Mutations in a minibinder against a bacterial DNA methyltransferase

Target, methylated-DNA--protein-cysteine methyltransferase: MKTKKTDVFSHVGSIYSSPLGDIRLVADAEALTGLWFIGQKYEGGTVDLEAVRYESNAVLLQARRWLDAYFAGENPSLDGLPLHLQGSLFRKTVWKLLCSIPYGEVRTYQSLALAAAKLLGKERMAAQAVGNAIGHNPISIIIPCHRVVGTTGFLTGYAGGLEKKKWLLAHEGVTIDGSDKIRLQR

Starting binder, a helical chain of 68 residues: SRDLEELFAELKPEGRAEFLREARRIRERHRRAREASGRSLSAREREEAEEDLRNDLAEAAAMLLLQQ

Modelled complex:
Amino acid sequence: MKTKKTDVFSHVGSIYSSPLGDIRLVADAEALTGLWFIGQKYEGGTVDLEAVRYESNAVLLQARRWLDAYFAGENPSLDGLPLHLQGSLFRKTVWKLLCSIPYGEVRTYQSLALAAAKLLGKERMAAQAVGNAIGHNPISIIIPCHRVVGTTGFLTGYAGGLEKKKWLLAHEGVTIDGSDKIRLQR
Amino acid sequence: SRDLEELFAELKPEGRAEFLREARRIRERHRRAREASGRSLSAREREEAEEDLRNDLAEAAAMLLLQQ
Repeated sequence: MKTKKTDVFSHVGSIYSSPLGDIRLVADAEALTGLWFIGQKYEGGTVDLEAVRYESNAVLLQARRWLDAYFAGENPSLDGLPLHLQGSLFRKTVWKLLCSIPYGEVRTYQSLALAAAKLLGKERMAAQAVGNAIGHNPISIIIPCHRVVGTTGFLTGYAGGLEKKKWLLAHEGVTIDGSDKIRLQR
Repeated sequence: SRDLEELFAELKPEGRAEFLREARRIRERHRRAREASGRSLSAREREEAEEDLRNDLAEAAAMLLLQQ
């Protein structure tokens, strides 16, 4: 059986200049499909970046306004910014869990693994598998994978690099010590 | 690290066979990506690539466990 239209959506993109360097935004006609720091690990996700046309649309403008508000120090709502996520049920489950982590808060990989297991009807889920799904997040910042840390608050891995993760957390008001560890407030 | 060994041990025989087939595809994809880059890796880059492979294998095993 022949499959077609697996890449039927026409993608448009724009480059957003941020305090952390340039960001590639990608959308279809209806929703944001990608947000990556230029050169970050897994940039492009499942999108054929060579087929992206660099022109504006309403979704890209909404995403740019969201980023303007975020980098200005606001906590913008995700309401009204539609996302199209491509991936397995497992990955989508994990990414949706990330979206529940409030601005300025963090969660551990293990706590997310437990939450994912519960949602998927299992007693447990390996933190390594959850961590891999987190690392393949196609929409950096908006899906807040930077808010996930190790079991003792240890900053481990970020597709955009640890310096960007530290910047984003500090921007959101999280205190990070010189050992790249989140310290709990008294 | 030990997550993959534990995940594999929890798979039923059919799942183990399927995992080994998927693991071969994953390892081949990683090999081809390395060759396509055309450059030597530093020690740090090699360690990162090995971790990426282990993470992909762990996710594949976890997904197979969801099916059983």

The site on the target includes helical residues Phe90, Arg91, Leu120, Ala127 to Ala129 and Asn132, and loop residues Lys41, Ser88, Lys122 and Arg124 to Ala126. The binder's third helix covers most of this surface, while its first helix meets Arg124, Ala126 and Gln128. All structures here are predictions, and every binding outcome is computed from them rather than measured. Mutations are always in the binder, and each variant is built on and compared with the current lead, initially the starting design.

Variant 1. Glu59 to Gln is predicted to weaken binding greatly. In the third helix, Glu59 lies against the target's Phe90, Arg91 and Ala129, forming a salt bridge with Arg91 and a hydrogen bond with Asn132. Glutamine has nearly the same shape but no charge, which suggests that the salt bridge matters. The variant cannot be placed reliably on the target, so its contacts are unknown.

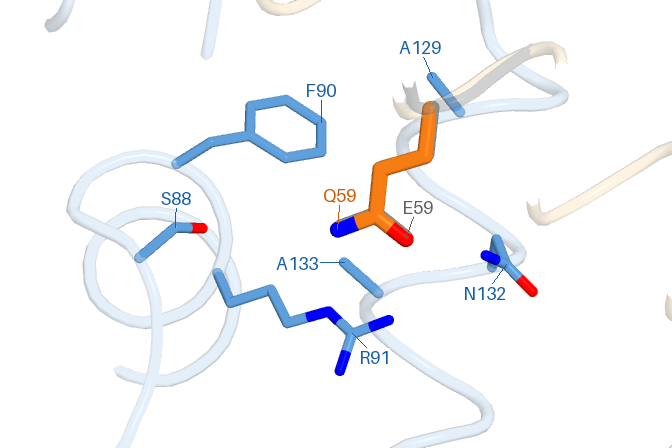
Glu59 to Gln, overlaid on the earlier design's pose near Phe90, Arg91 and Asn132, with the old side chain gray, the new one orange and target residues blue. Dashes in these pictures mark polar contacts in a single prediction; the text counts only contacts that most of the models share.

Variant 2. Met63 to Lys also brings a large predicted loss of binding. Met63, one helical turn beyond Glu59, rests against the target's Ser88. No dependable binding geometry emerges with lysine. A positive charge may be unwelcome in the neighbourhood of the target's Arg91.

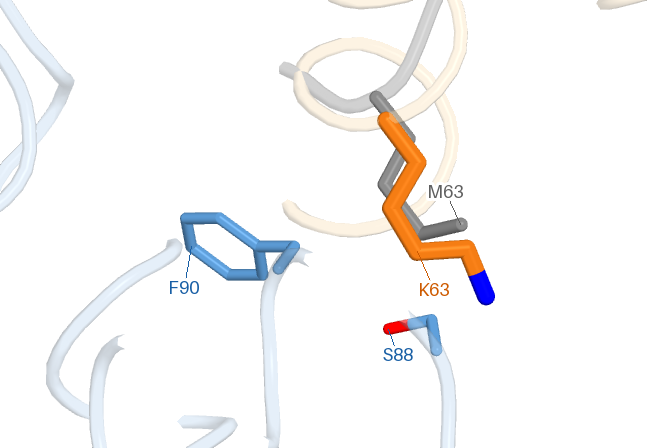
Met63 to Lys, with target residues Ser88 and Phe90.

Variant 3. Asp52 to Glu is predicted to weaken binding. Either acid at this third-helix position forms a salt bridge with the target's Lys41, so the contacts do not explain the loss. The longer side chain may pay more to hold the same pairing.

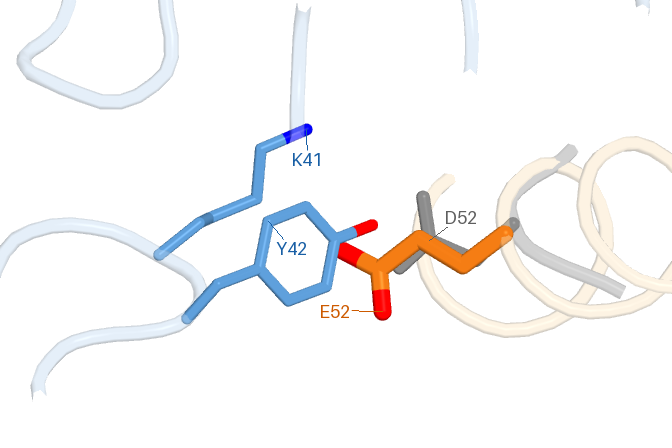
Asp52 to Glu, with target residues Lys41 and Tyr42.

Variant 4. Met63 to Glu is predicted to strengthen binding. Where methionine only leans on the target's Ser88, glutamate hydrogen-bonds to it and also lies against Phe90. Taken with the lysine result, this suggests a preference for a negatively charged hydrogen-bond acceptor. The gain comes despite the loss of a hydrogen bond from binder Asp3 to the target's Gln128 backbone. This variant becomes the current lead.

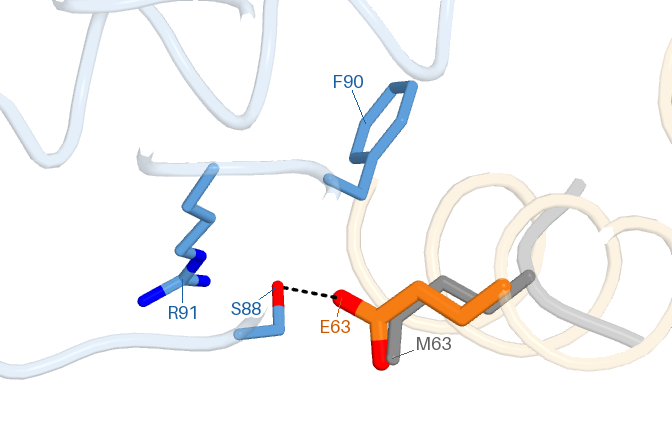
Met63 to Glu, with target residues Ser88, Phe90 and Arg91.

Variant 5. With Glu59 to Leu, predicted binding falls sharply. The prediction settles on no trustworthy placement of the binder. Leucine could in principle cover the target's Phe90 and Ala129, but it can neither pair with Arg91 nor hydrogen-bond to Asn132. Both neutral replacements fare badly, pointing to a need for the carboxylate.

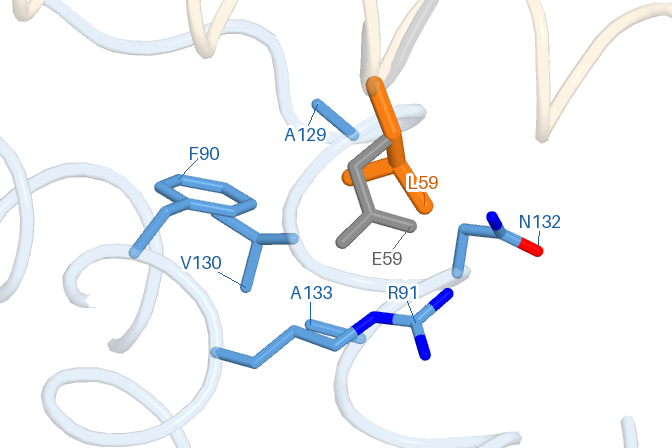
Glu59 to Leu, superposed on the earlier design's pose, with target residues including Phe90, Arg91, Ala129 and Asn132.

Variant 6. Asp3 to Glu and Arg54 to Leu together are predicted to strengthen binding. In the current lead, Asp3 of the first helix only grazes the target's Gln128. The longer glutamate settles against Ala126 and Gln128 and restores the hydrogen bond to the Gln128 backbone. Position 54, in the third helix, stays at the fringe of Gln128 with either side chain. The new contacts are at position 3, but the share of each mutation cannot be separated. Both are carried forward.

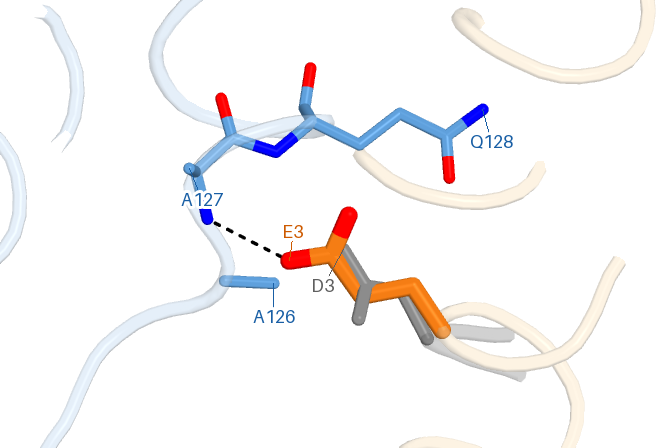
Asp3 to Glu, with target residues Ala126, Ala127 and Gln128.

Variant 7. Ala62 to Gln is predicted to strengthen binding further. The small alanine in the third helix scarcely reaches the target's Met125 and Ala129. Glutamine fits against both and against Phe90, and hydrogen-bonds to the Ala126 backbone. It appears to fill a largely nonpolar gap while giving its amide a polar partner. The current lead now includes Gln62.

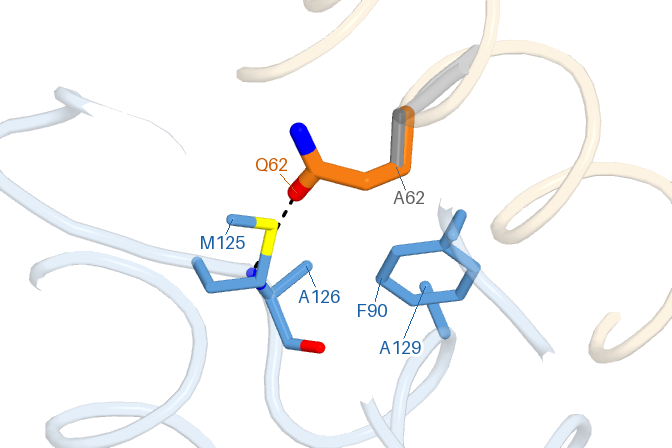
Ala62 to Gln, with target residues Phe90, Met125, Ala126 and Ala129.

Variant 8. Ser1 to Asn leaves predicted binding essentially unchanged. Both residues, in the loop at the binder's amino terminus, make only glancing contact with the target's Gln128, so the exchange probably has little to act on. Ser1 stays.

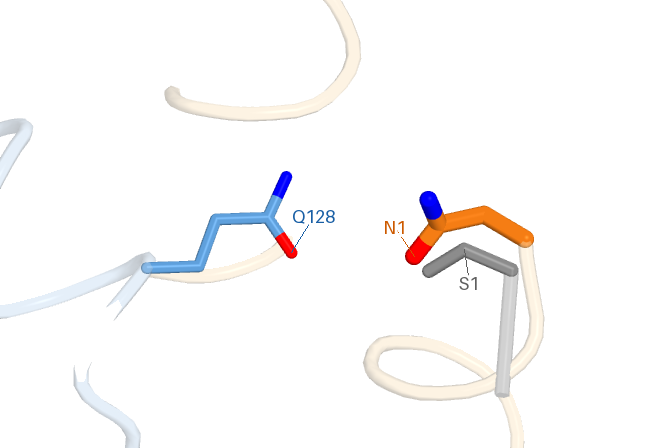
Ser1 to Asn, with target residue Gln128.

Variant 9. Glu3 to Asn, combined with Glu48 to Leu, is predicted to weaken binding. In the current lead, Glu3 lies against the target's Ala126 and Gln128 and hydrogen-bonds to the backbone of Ala127 and Gln128. The shorter, neutral asparagine merely brushes Gln128. In the third helix, Leu48 gives up the salt bridge that Glu48 makes with the target's Lys41. Either loss could contribute, and neither mutation is kept.

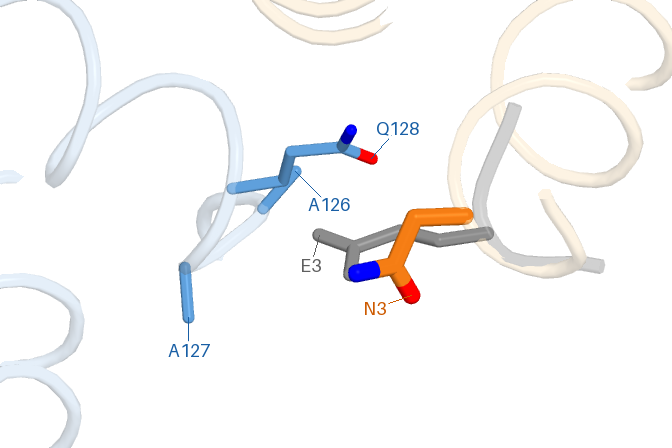
Glu3 to Asn, with target residues Ala126, Ala127 and Gln128.

Variant 10. Asn55 to Gly has no clear effect on predicted binding. This third-helix asparagine hydrogen-bonds to the target's Gln128 and rests on Asn132, whereas glycine keeps only the backbone hydrogen bond to Asn132. Elsewhere, binder Ala58 gains contact with the target's Ala129, and Glu3 no longer sits snugly against Gln128. The side chain seems dispensable, perhaps because the new contact offsets the losses, but the current lead keeps it.

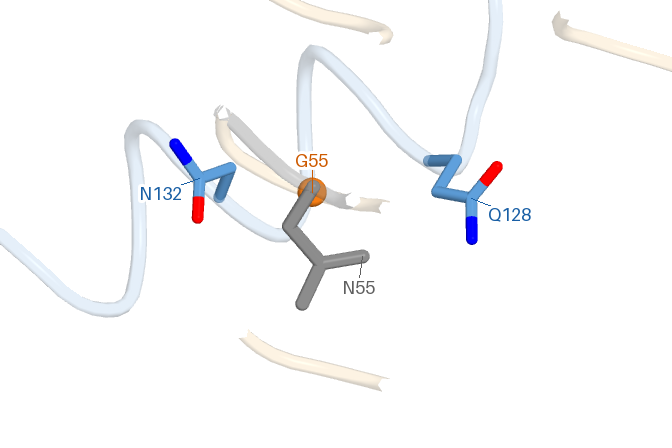
Asn55 to Gly, with target residues Gln128 and Asn132.

Variant 11. Glu48 to Asp is predicted to leave binding about the same. The shorter acid loses the salt bridge to the target's Lys41 and has no lasting contact in its place. That bridge therefore seems to add little, which hints that position 3 lies behind the loss in variant 9, although leucine at 48 may carry its own cost. Glu48 is retained.

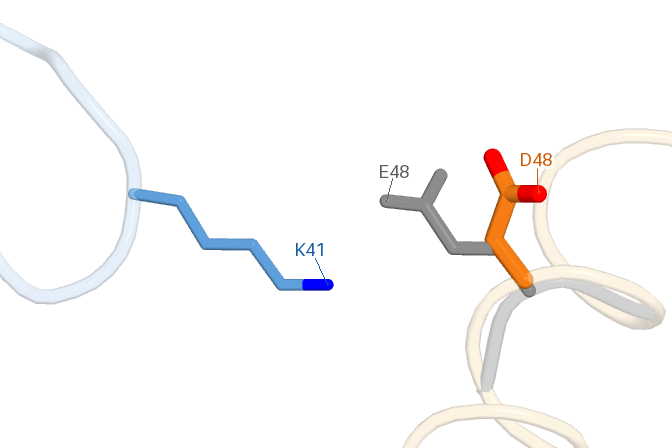
Glu48 to Asp, with target residue Lys41.

Variant 12. Pairing Ser1 to Asn with Asn55 to Gly yields no appreciable change in predicted binding. Asn1 again skims the target's Gln128, Gly55 keeps the backbone bond to Asn132, and binder Ala58 again meets the target's Ala129. Mutations that are neutral separately remain so together, and the current lead stands.

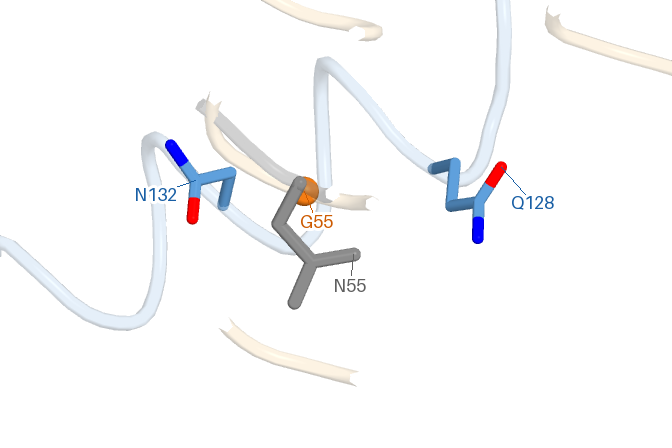
Asn55 to Gly, with target residues Gln128 and Asn132.

Variant 13. Glu14 to Ala makes little difference to predicted binding. Position 14 is in the second helix, and neither side chain has a persistent contact with the target, which probably explains the indifference. The mutation is not adopted.

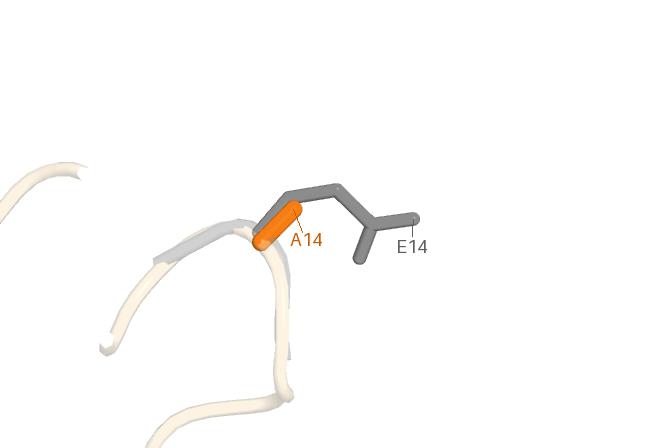
Glu14 to Ala, with no target residue near enough to be drawn.

Variant 14. Glu3 to Ile together with Leu54 to Tyr is predicted to weaken binding greatly. Isoleucine still touches the target's Gln128, but it loses Ala126 and has no side-chain group to bond with the backbone of Ala127 and Gln128. Tyr54, like leucine, remains marginal to Gln128. The lost hydrogen bonds are a plausible cause, though a penalty from the bulky tyrosine cannot be excluded. Both mutations are dropped.

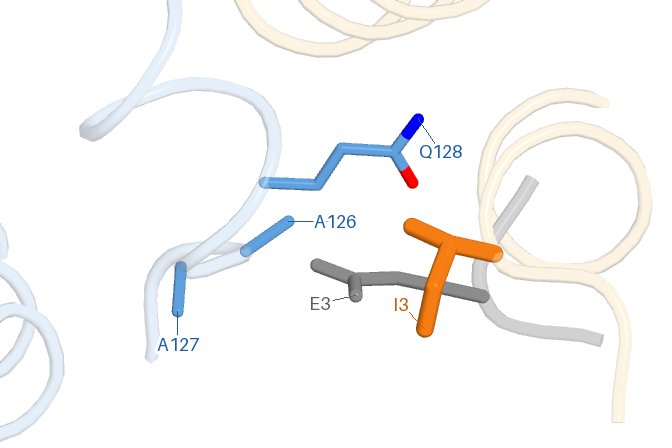
Glu3 to Ile, with target residues Ala126, Ala127 and Gln128.

Variant 15. For Asp52 to Arg, the prediction is weaker binding. The salt bridge with the target's Lys41 gives way to two positive charges close together, which probably repel. Since glutamate also does worse here, both the charge and the short length of aspartate appear useful, and Asp52 stays.

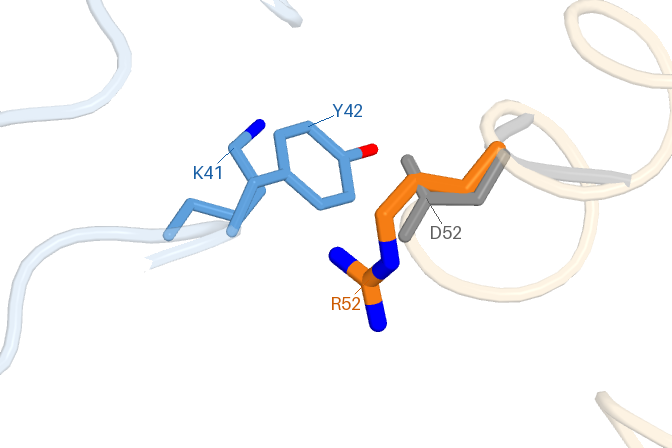
Asp52 to Arg, with target residues Lys41 and Tyr42.

Variant 16. Ala17 to Arg with Leu54 to Glu leaves predicted binding much as it is. Position 17, in the second helix, makes no stable target contact before or after, and Glu54 is as peripheral to the target's Gln128 as leucine. This suggests that position 54 need not be hydrophobic. Neither mutation is carried forward.

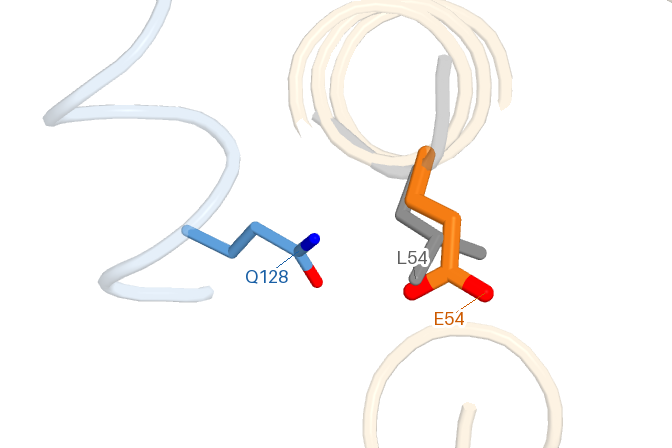
Leu54 to Glu, with target residue Gln128.

The best design overall is variant 7, which carries Asp3 to Glu, Arg54 to Leu, Ala62 to Gln and Met63 to Glu. Its interface is modelled with confidence, and it is predicted to bind far more strongly than the starting design.

Final binder: SRELEELFAELKPEGRAEFLREARRIRERHRRAREASGRSLSAREREEAEEDLLNDLAEAAQELLLQQ

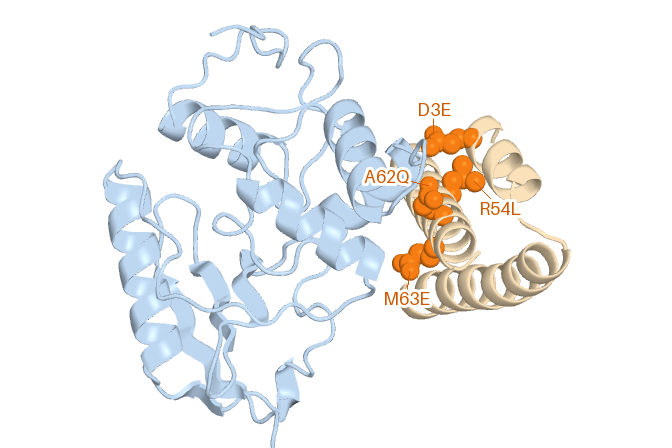
The whole final complex, with the target pale blue, the binder pale orange and side chains that differ from the start as orange spheres.

The predictions favor a binder whose third helix presents a polar cluster around the target's Phe90. Position 59 calls for glutamate, paired with Arg91 and bonded to Asn132. Position 63 suits an acid that reaches Ser88, and position 62 a glutamine that fills the space by Met125 and Ala129 and bonds to the Ala126 backbone. Aspartate is the preferred partner for Lys41 at position 52. In the first helix, glutamate at position 3 appears well matched to the backbone of Ala127 and Gln128, though it is only ever changed alongside another residue.

Further contacts, untested by mutation, come from binder Leu66 against Phe90, Leu120, Lys122 and Met125, Leu7 against Ala126, Ala58 against Gln128, Glu10 with Arg124, and Asp56 with Asn132. Positions 1, 14, 17, 48, 54 and 55 each tolerate at least one replacement. The predictions disfavor a neutral residue at 59, a positive charge at 52 or 63, a longer acid at 52 and, less certainly, a shorter or nonpolar side chain at 3.